Nanobody substitutions against a Mesorhizobium phospholipase D-like domain-containing protein

The surface this nanobody covers is largely nonpolar, rich in alanine, proline, threonine and leucine, and assembled from helices, a short stretch of strand, loops and the C-terminal end of the chain shown. It belongs to a phospholipase D-like domain-containing protein from Mesorhizobium.

Target sequence, possibly one domain of the protein: MDAMTAIGKVLKEAQSRLLVVDPYLDHTILTDFAAMAAEGVKIDLLADAFAPKTIATLVPAVQRWAAQYGAKRPIEARATAPRLLHDRLIVVDDAKVWTVSQSFKDLATRSPASITVSPAEVATLKSAAYSDMWATATPL

Starting nanobody: QVQLVESGGGLVQPRGSLRLSCAASGFTDPILMMSWYRQAPGKEREMVSTINFKRGTTNYSDSVKGRFTISRDNAKNTVYLHMNSLKPEDTAVYYCNAFSLGDNPWGQGTQVTVSS

Modelled complex:
Amino acid sequence: MDAMTAIGKVLKEAQSRLLVVDPYLDHTILTDFAAMAAEGVKIDLLADAFAPKTIATLVPAVQRWAAQYGAKRPIEARATAPRLLHDRLIVVDDAKVWTVSQSFKDLATRSPASITVSPAEVATLKSAAYSDMWATATPL
Amino acid sequence: QVQLVESGGGLVQPRGSLRLSCAASGFTDPILMMSWYRQAPGKEREMVSTINFKRGTTNYSDSVKGRFTISRDNAKNTVYLHMNSLKPEDTAVYYCNAFSLGDNPWGQGTQVTVSS
């Protein structure tokens, strides 16, 4: 799948931090994608509290990841208050932003999807907005 | 079972103050976050304020920053919204939400009316 290969390349570009934003984020981000990131890259996962059943699968997966990798692959998941997330995107190193046309749980099941780099002005605004949202989001 | 009970709404003059309360009960999983939302007539429900229970971090919509304060009673699953400098545009039904991994209920709402 072209989109799956493209997502893998995006994850491999990160040198310091990945922020993954997805209102329907579940365990599949860890089972199918996150290990493509280099060791040492901080993986921050931002979900929306309106989808507690998907978050319920994410939490144990994050715990297993932390037990397996410890500080070699640092990870944290947080949730916003309900219905605040309206984007599906990956922020690479607090700078470049890639939009994803479907939630990661749907990508893991084979759906055709697209990933598109955002123009620099949009990337600056989105990176700042989601860094602020991450700062106040609830740790899972 | 799982309940959220809002109280403290009422009629208030512009530039007045109110304190809303939301008491949570019946949760089997720990509450991770509580929030206040509001819905004015003919509008969508919108976020007003949030507080997470792990770090106590608060968040506010731009429309209420500097005027409203969310706080929590550490001994209880109760949050408050201290509303100061009230304006007619703050008129709405205010709803409480609580998030846990098992439940994400809403309260029944409490009416706040700011008259001219």
């Amino acid at each position: 799948m072209d989109a799956m290969t493209a997502i893998g390349k995006v994850l491999k570009e990160a040198q310091s931090r990945l922020l993954v934003v997805d209102p329907y984020l579940d365990h599949t981000i860890l089972t199918d994608f996150a290990a493509m990131a280099a060791e040492g890259v901080k993986i921050d996962l931002l979900a929306d509290a309106f989808a507690p059943k998907t978050i319920a699968t994410l939490v144990p997966a994050v715990q297993r990841w932390a037990a397996q990798y410890g500080a070699k692959r640092p990870i944290e998941a947080r949730a916003t208050a309900p219905r605040l997330l309206h984007d599906r995107l990956i922020v690479v190193d607090d700078a470049k932003v890639w939009t994803v046309s479907q939630s990661f749980k749907d990508l893991a099941t084979r759906s055709p999807a697209s990933i598109t780099v955002s123009p620099a002005e949009v990337a600056t605004l989105k990176s700042a907005a989601y860094s602020d949202m991450w700062a106040t989001a609830t740790p899972l | 079972q799982v309940q959220l009970v809002e109280s403290g709404g009422g009629l208030v003059q512009p530039r007045g103050s109110l304190r809303l309360s939301c008491a949570a009960s019946g949760f089997t999983d720990p509450i991770l976050m509580m929030s206040w939302y509001r819905q004015a007539p003919g509008k969508e429900r919108e976020m007003v304020s949030t507080i997470n229970f792990k770090r106590g971090t608060t968040n506010y919509s731009d429309s209420v920053k500097g005027r409203f304060t969310i706080s929590r009673d550490n001994a209880k699953n109760t949050v408050y919204l201290h509303m100061n400098s009230l304006k007619p545009e703050d008129t709405a039904v205010y709803y409480c939400n609580a998030f846990s991994l098992g439940d994400n209920p809403w309260g029944q709402g409490t009416q706040v009316t700011v008259s001219s």

Numbering is sequential along each chain and follows no antibody scheme. All structures and effects here come from computation, not from experiment.

At the start, the binder's CDR3 lies against target Ala49, Pro52, Ile55, Val59 and Leu140, while CDR2 follows target Thr136 to Pro139. Binder Met33 in CDR1 reaches target Thr80, Ala81 and Thr138, and framework residues meet target Pro82 and Leu84. Each variant is compared with its parent, the best design so far.

1. L32Y + S35Y places two tyrosines in CDR1, where Leu32 grazes target Thr138 and Leu140 and Ser35 grazes target Ala81. Predicted affinity decreases sharply, and the parent stays. The variant has no reliable binding mode, so its contacts cannot be read. A light contact need not mean spare room, and crowding by either ring is plausible.

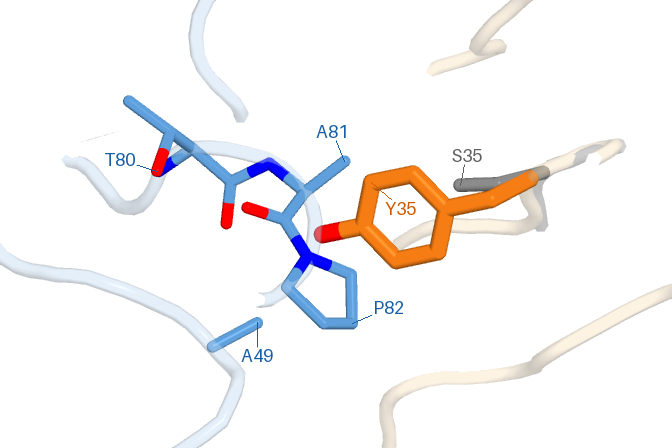
S35Y laid onto the parent's pose near target Ala49, Thr80, Ala81 and Pro82, with the old side chain gray, the new one orange and target residues blue. In every panel, a dashed line is a polar contact in that particular model; some don't hold up in repeat predictions, and the text doesn't count them.

2. L32I + N97L alters the same CDR1 leucine along with CDR3 Asn97, which rests against target Pro82. The pair is expected to hurt badly and is dropped. No dependable complex emerges. Leucine is close to asparagine in size but cannot make its side-chain hydrogen bonds, while isoleucine branches nearer the backbone than leucine; either change could disturb the binding face.

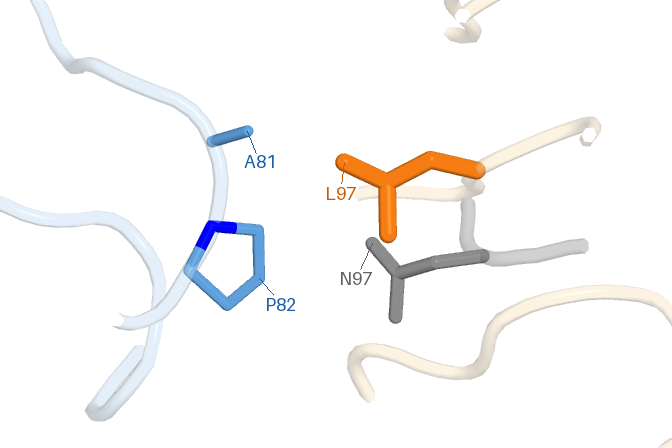
N97L beside target Ala81 and Pro82.

3. T57I replaces a CDR2 threonine that lies against target Thr136. Predicted affinity increases, and this variant becomes the parent. Ile57 touches the same target residue. It keeps threonine's branched shape while trading the hydroxyl for more hydrocarbon, which may give a slightly fuller nonpolar contact.

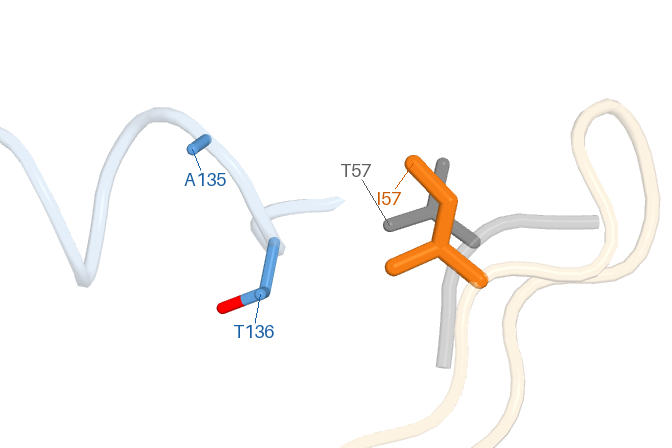
T57I beside target Ala135 and Thr136.

4. S35W puts the largest aromatic side chain in place of CDR1 Ser35, which in this parent brushes target Ala81 and Pro82. The result is a large decrease in predicted affinity, so serine stays. The nanobody can no longer be placed with confidence. Position 35 lies between binder Met33 and Tyr37, both in contact with the target, and a bulky ring there probably holds the surfaces apart.

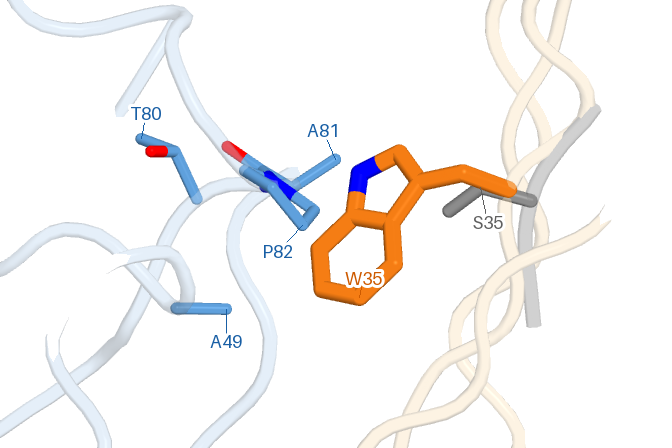
S35W laid onto the parent's pose, with target Ala49, Thr80, Ala81 and Pro82.

5. S35R gives that same serine's place, beside target Ala81 and Pro82, to a long, flexible, positive side chain. This is expected to hurt severely and is not kept. Again no trustworthy arrangement is found. Flexibility apparently does not make up for size, and burying a charge against alanine and proline would add a further cost.

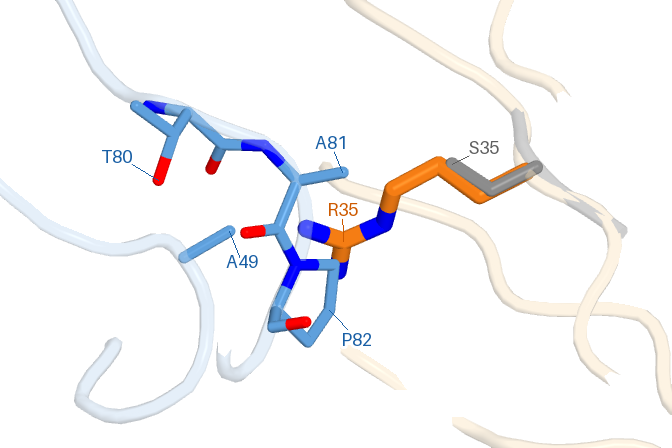
S35R laid onto the parent's pose, with target Ala49, Thr80, Ala81 and Pro82.

6. R55S + N104S shortens two side chains. CDR2 Arg55 touches target Pro139 and sits near the like charge of target Arg78, while CDR3 Asn104 contacts target Pro52 and hydrogen-bonds to the backbone of target Ala49. Together they are expected to help, and both are carried forward. Ser104 keeps both interactions, and Ser55 has no lasting contact. Elsewhere, binder Leu32, Met33 and Phe99 gain contacts with target Thr138, Ala137 and Ala79 respectively, while binder Met33 and Thr50 ease away from target Thr80 and Ala81. Relief of charge repulsion or a closer fit around the smaller Ser104 could be responsible, but this variant cannot separate them.

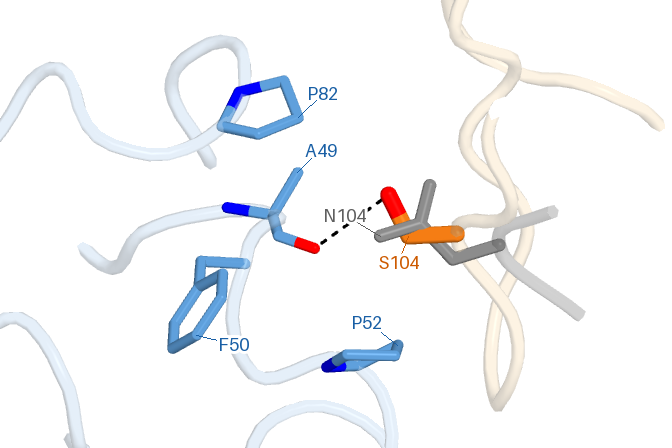
N104S among target Ala49, Phe50, Pro52 and Pro82.

7. I57T returns threonine to the CDR2 position where isoleucine rests on target Thr136. Predicted affinity is essentially unchanged, and the parent keeps Ile57. The threonine only skims Thr136, and binder Leu32 loses its contact with target Thr138. Isoleucine's earlier advantage therefore seems modest or dependent on the surrounding sequence.

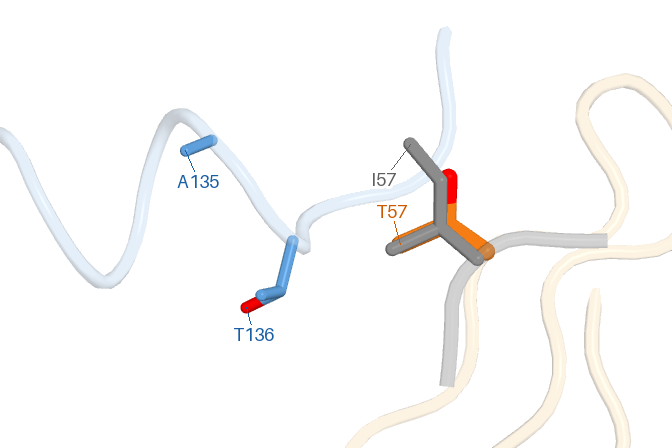
I57T beside target Ala135 and Thr136.

8. G102R adds a side chain to a CDR3 glycine that lies just within reach of target Pro52, Lys53 and Ala56. Predicted affinity decreases, so glycine remains. Arg102 finds no stable partner on the target. The loop may need glycine's backbone freedom, or the new positive charge may be unwelcome near target Lys53.

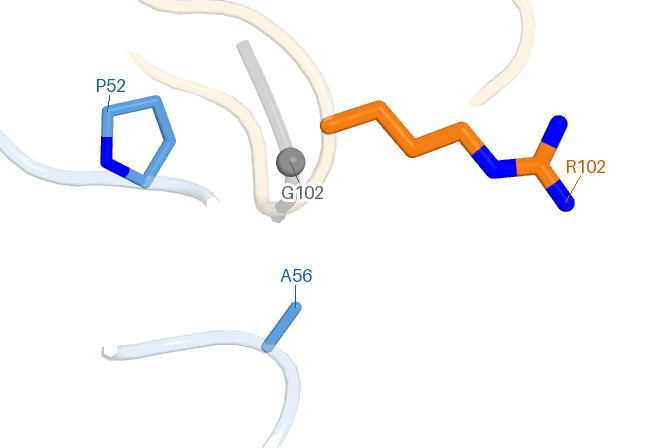
G102R near target Pro52 and Ala56.

9. M33V + F99M changes two hydrophobic residues. CDR1 Met33 contacts target Ala81, Ala137 and Thr138, and CDR3 Phe99 sits among target Ala49, Pro52, Ile55, Ala79, Thr138 and Leu140. A steep decrease in predicted affinity follows, and neither substitution is kept. There is no credible docked structure to inspect. Valine may lack the reach of methionine, and methionine the broad face of a ring, but the blame cannot be divided.

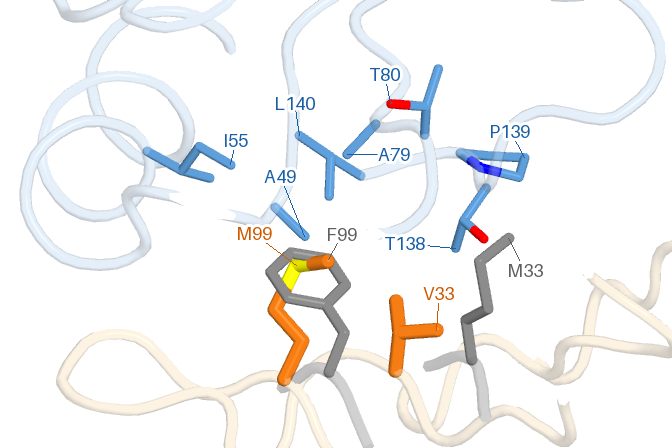
F99M and M33V with target Ala49, Ile55, Ala79, Thr80, Thr138, Pro139 and Leu140.

10. N59Q + F99I lengthens CDR2 Asn59, which lies against target Thr136, and puts a branched aliphatic residue into the nonpolar pocket occupied by binder Phe99. The combination is expected to hurt greatly and is discarded. Ile99 holds only target Ala49, Gln59 merely brushes target Leu84 and Thr136, and binder Met33 loses target Ala137. An underfilled pocket probably contributes, though both positions lose contact.

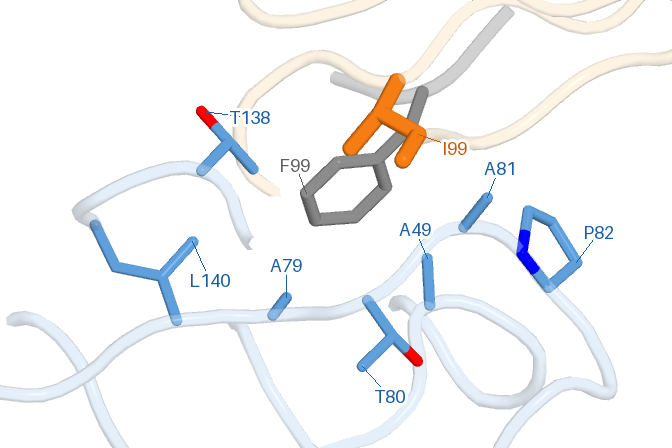
F99I with target Ala49, Ala79 to Pro82, Thr138 and Leu140.

11. S55R + D103E restores arginine at CDR2 Ser55, which has no persistent target contact, and lengthens CDR3 Asp103, which grazes target Pro52. Predicted affinity stays about level, and the parent is retained. Arg55 also lacks a regular partner, and Glu103 still only grazes Pro52. Binder Met33 trades target Ala137 for Thr80, and binder Leu32 and Phe99 lose target Thr138. Arginine's return at no net cost hints that N104S mattered in variant 6, although Glu103 could be masking a penalty.

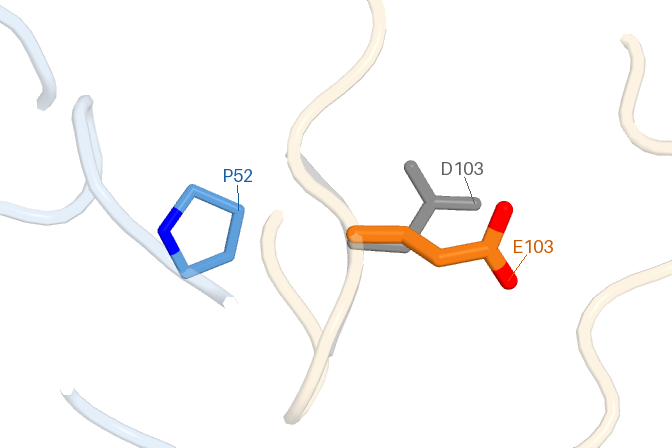
D103E beside target Pro52.

12. F99I alone removes the CDR3 ring that bridges target Ala49, Pro52, Ile55, Ala79, Thr138 and Leu140. Predicted affinity decreases, and phenylalanine stays. Ile99 touches just target Ala49 and Pro82, so it appears too short to span the pocket. The loss is milder than in variant 10, suggesting that N59Q did additional harm there.

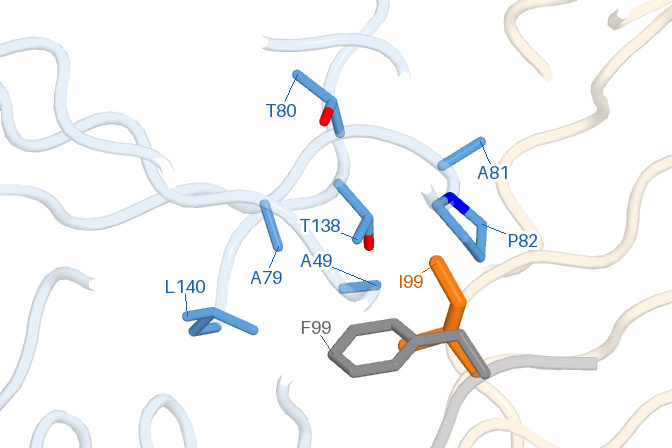
F99I among target Ala49, Ala79 to Pro82, Thr138 and Leu140.

13. T50N + I57K makes CDR2 more polar, replacing Thr50, which lightly touches target Ala81, and Ile57, which rests on target Thr136. This pair is expected to hurt and is not adopted. Asn50 remains a marginal contact, and Lys57 exchanges the packing on Thr136 for a hydrogen bond to the backbone of target Ala135. Binder Leu32 and Met33 also lose target Thr138 and Ala137, respectively. A hydrogen bond that competes with water may not repay the lost packing, though T50N could share the responsibility.

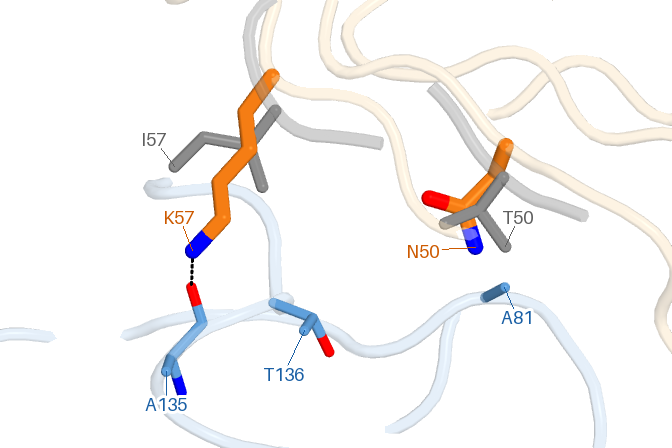
I57K and T50N with target Ala81, Ala135 and Thr136.

14. S35N + L101W enlarges both CDR1 Ser35, in glancing contact with target Ala81 and Pro82, and CDR3 Leu101, which leans on target Val59. Predicted affinity decreases by a wide margin, leaving the parent in place. Both new residues keep their predecessors' contacts, so these do not explain the loss. Farther away, binder Leu32, Met33 and Asn59 lose target Thr138, Ala137 and Thr136 respectively, while Met33 gains target Thr80. Either larger residue might nudge the nanobody away from the target's C-terminal stretch.

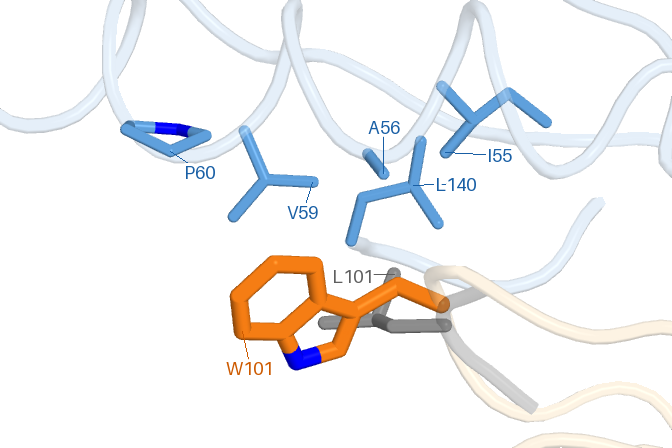
L101W near target Ile55, Ala56, Val59, Pro60 and Leu140.

15. F99Q puts a polar amide in place of the CDR3 ring in the pocket lined by target Ile55, Leu140 and their neighbors. It is expected to hurt heavily, and the parent stands. No convincing bound arrangement remains. Glutamine probably both underfills the pocket and gives up water without finding good polar partners, which would explain why it fares worse than isoleucine.

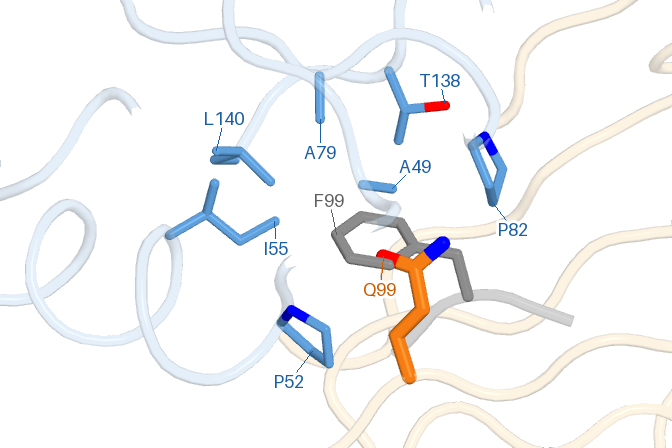
F99Q with target Ala49, Pro52, Ile55, Ala79, Pro82, Thr138 and Leu140.

The best design overall is variant 6, which carries R55S + T57I + N104S. Its predicted affinity is far higher than that of the starting nanobody, and its interface is modelled with confidence.

Final sequence: QVQLVESGGGLVQPRGSLRLSCAASGFTDPILMMSWYRQAPGKEREMVSTINFKSGITNYSDSVKGRFTISRDNAKNTVYLHMNSLKPEDTAVYYCNAFSLGDSPWGQGTQVTVSS

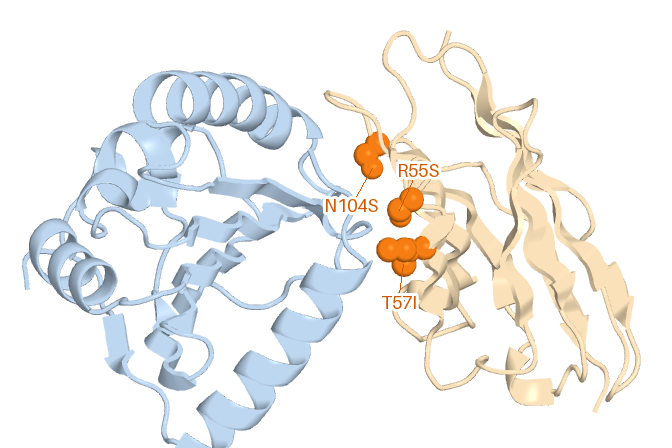
The final complex, with the target pale blue, the binder pale orange and the side chains changed by R55S + T57I + N104S as orange spheres.

The predictions favor a binder that lies close against this nonpolar surface and directs its hydrogen bonds to the target backbone. The clearest requirement is at binder position 99, where phenylalanine spans the pocket between target Ala49, Ile55 and Leu140 and neither isoleucine nor glutamine replaces it. Around it, binder Met33 covers target Ala81, Ala137 and Thr138, Asn97 meets target Pro82, Asn59 meets target Thr136, and Leu101 meets target Val59. These four change only in paired substitutions, so the case for keeping each is less certain. Framework Tyr37 and Trp106 on target Pro82, with Tyr37 also bonding to its backbone, and Met47 on target Leu84 complete the modelled interface but are untested.

At the edges, the predictions favor serine at binder position 104, bonded to the backbone of target Ala49, together with serine at binder position 55, though arginine there is tolerated alongside Glu103. Isoleucine suits binder position 57, with threonine about as good in the final background. They also favor keeping binder Ser35 and Gly102 small. The things to avoid are bulk or charge facing target Ala81 and Pro82, arginine at binder position 102, and a smaller or polar side chain in place of the binder's Phe99.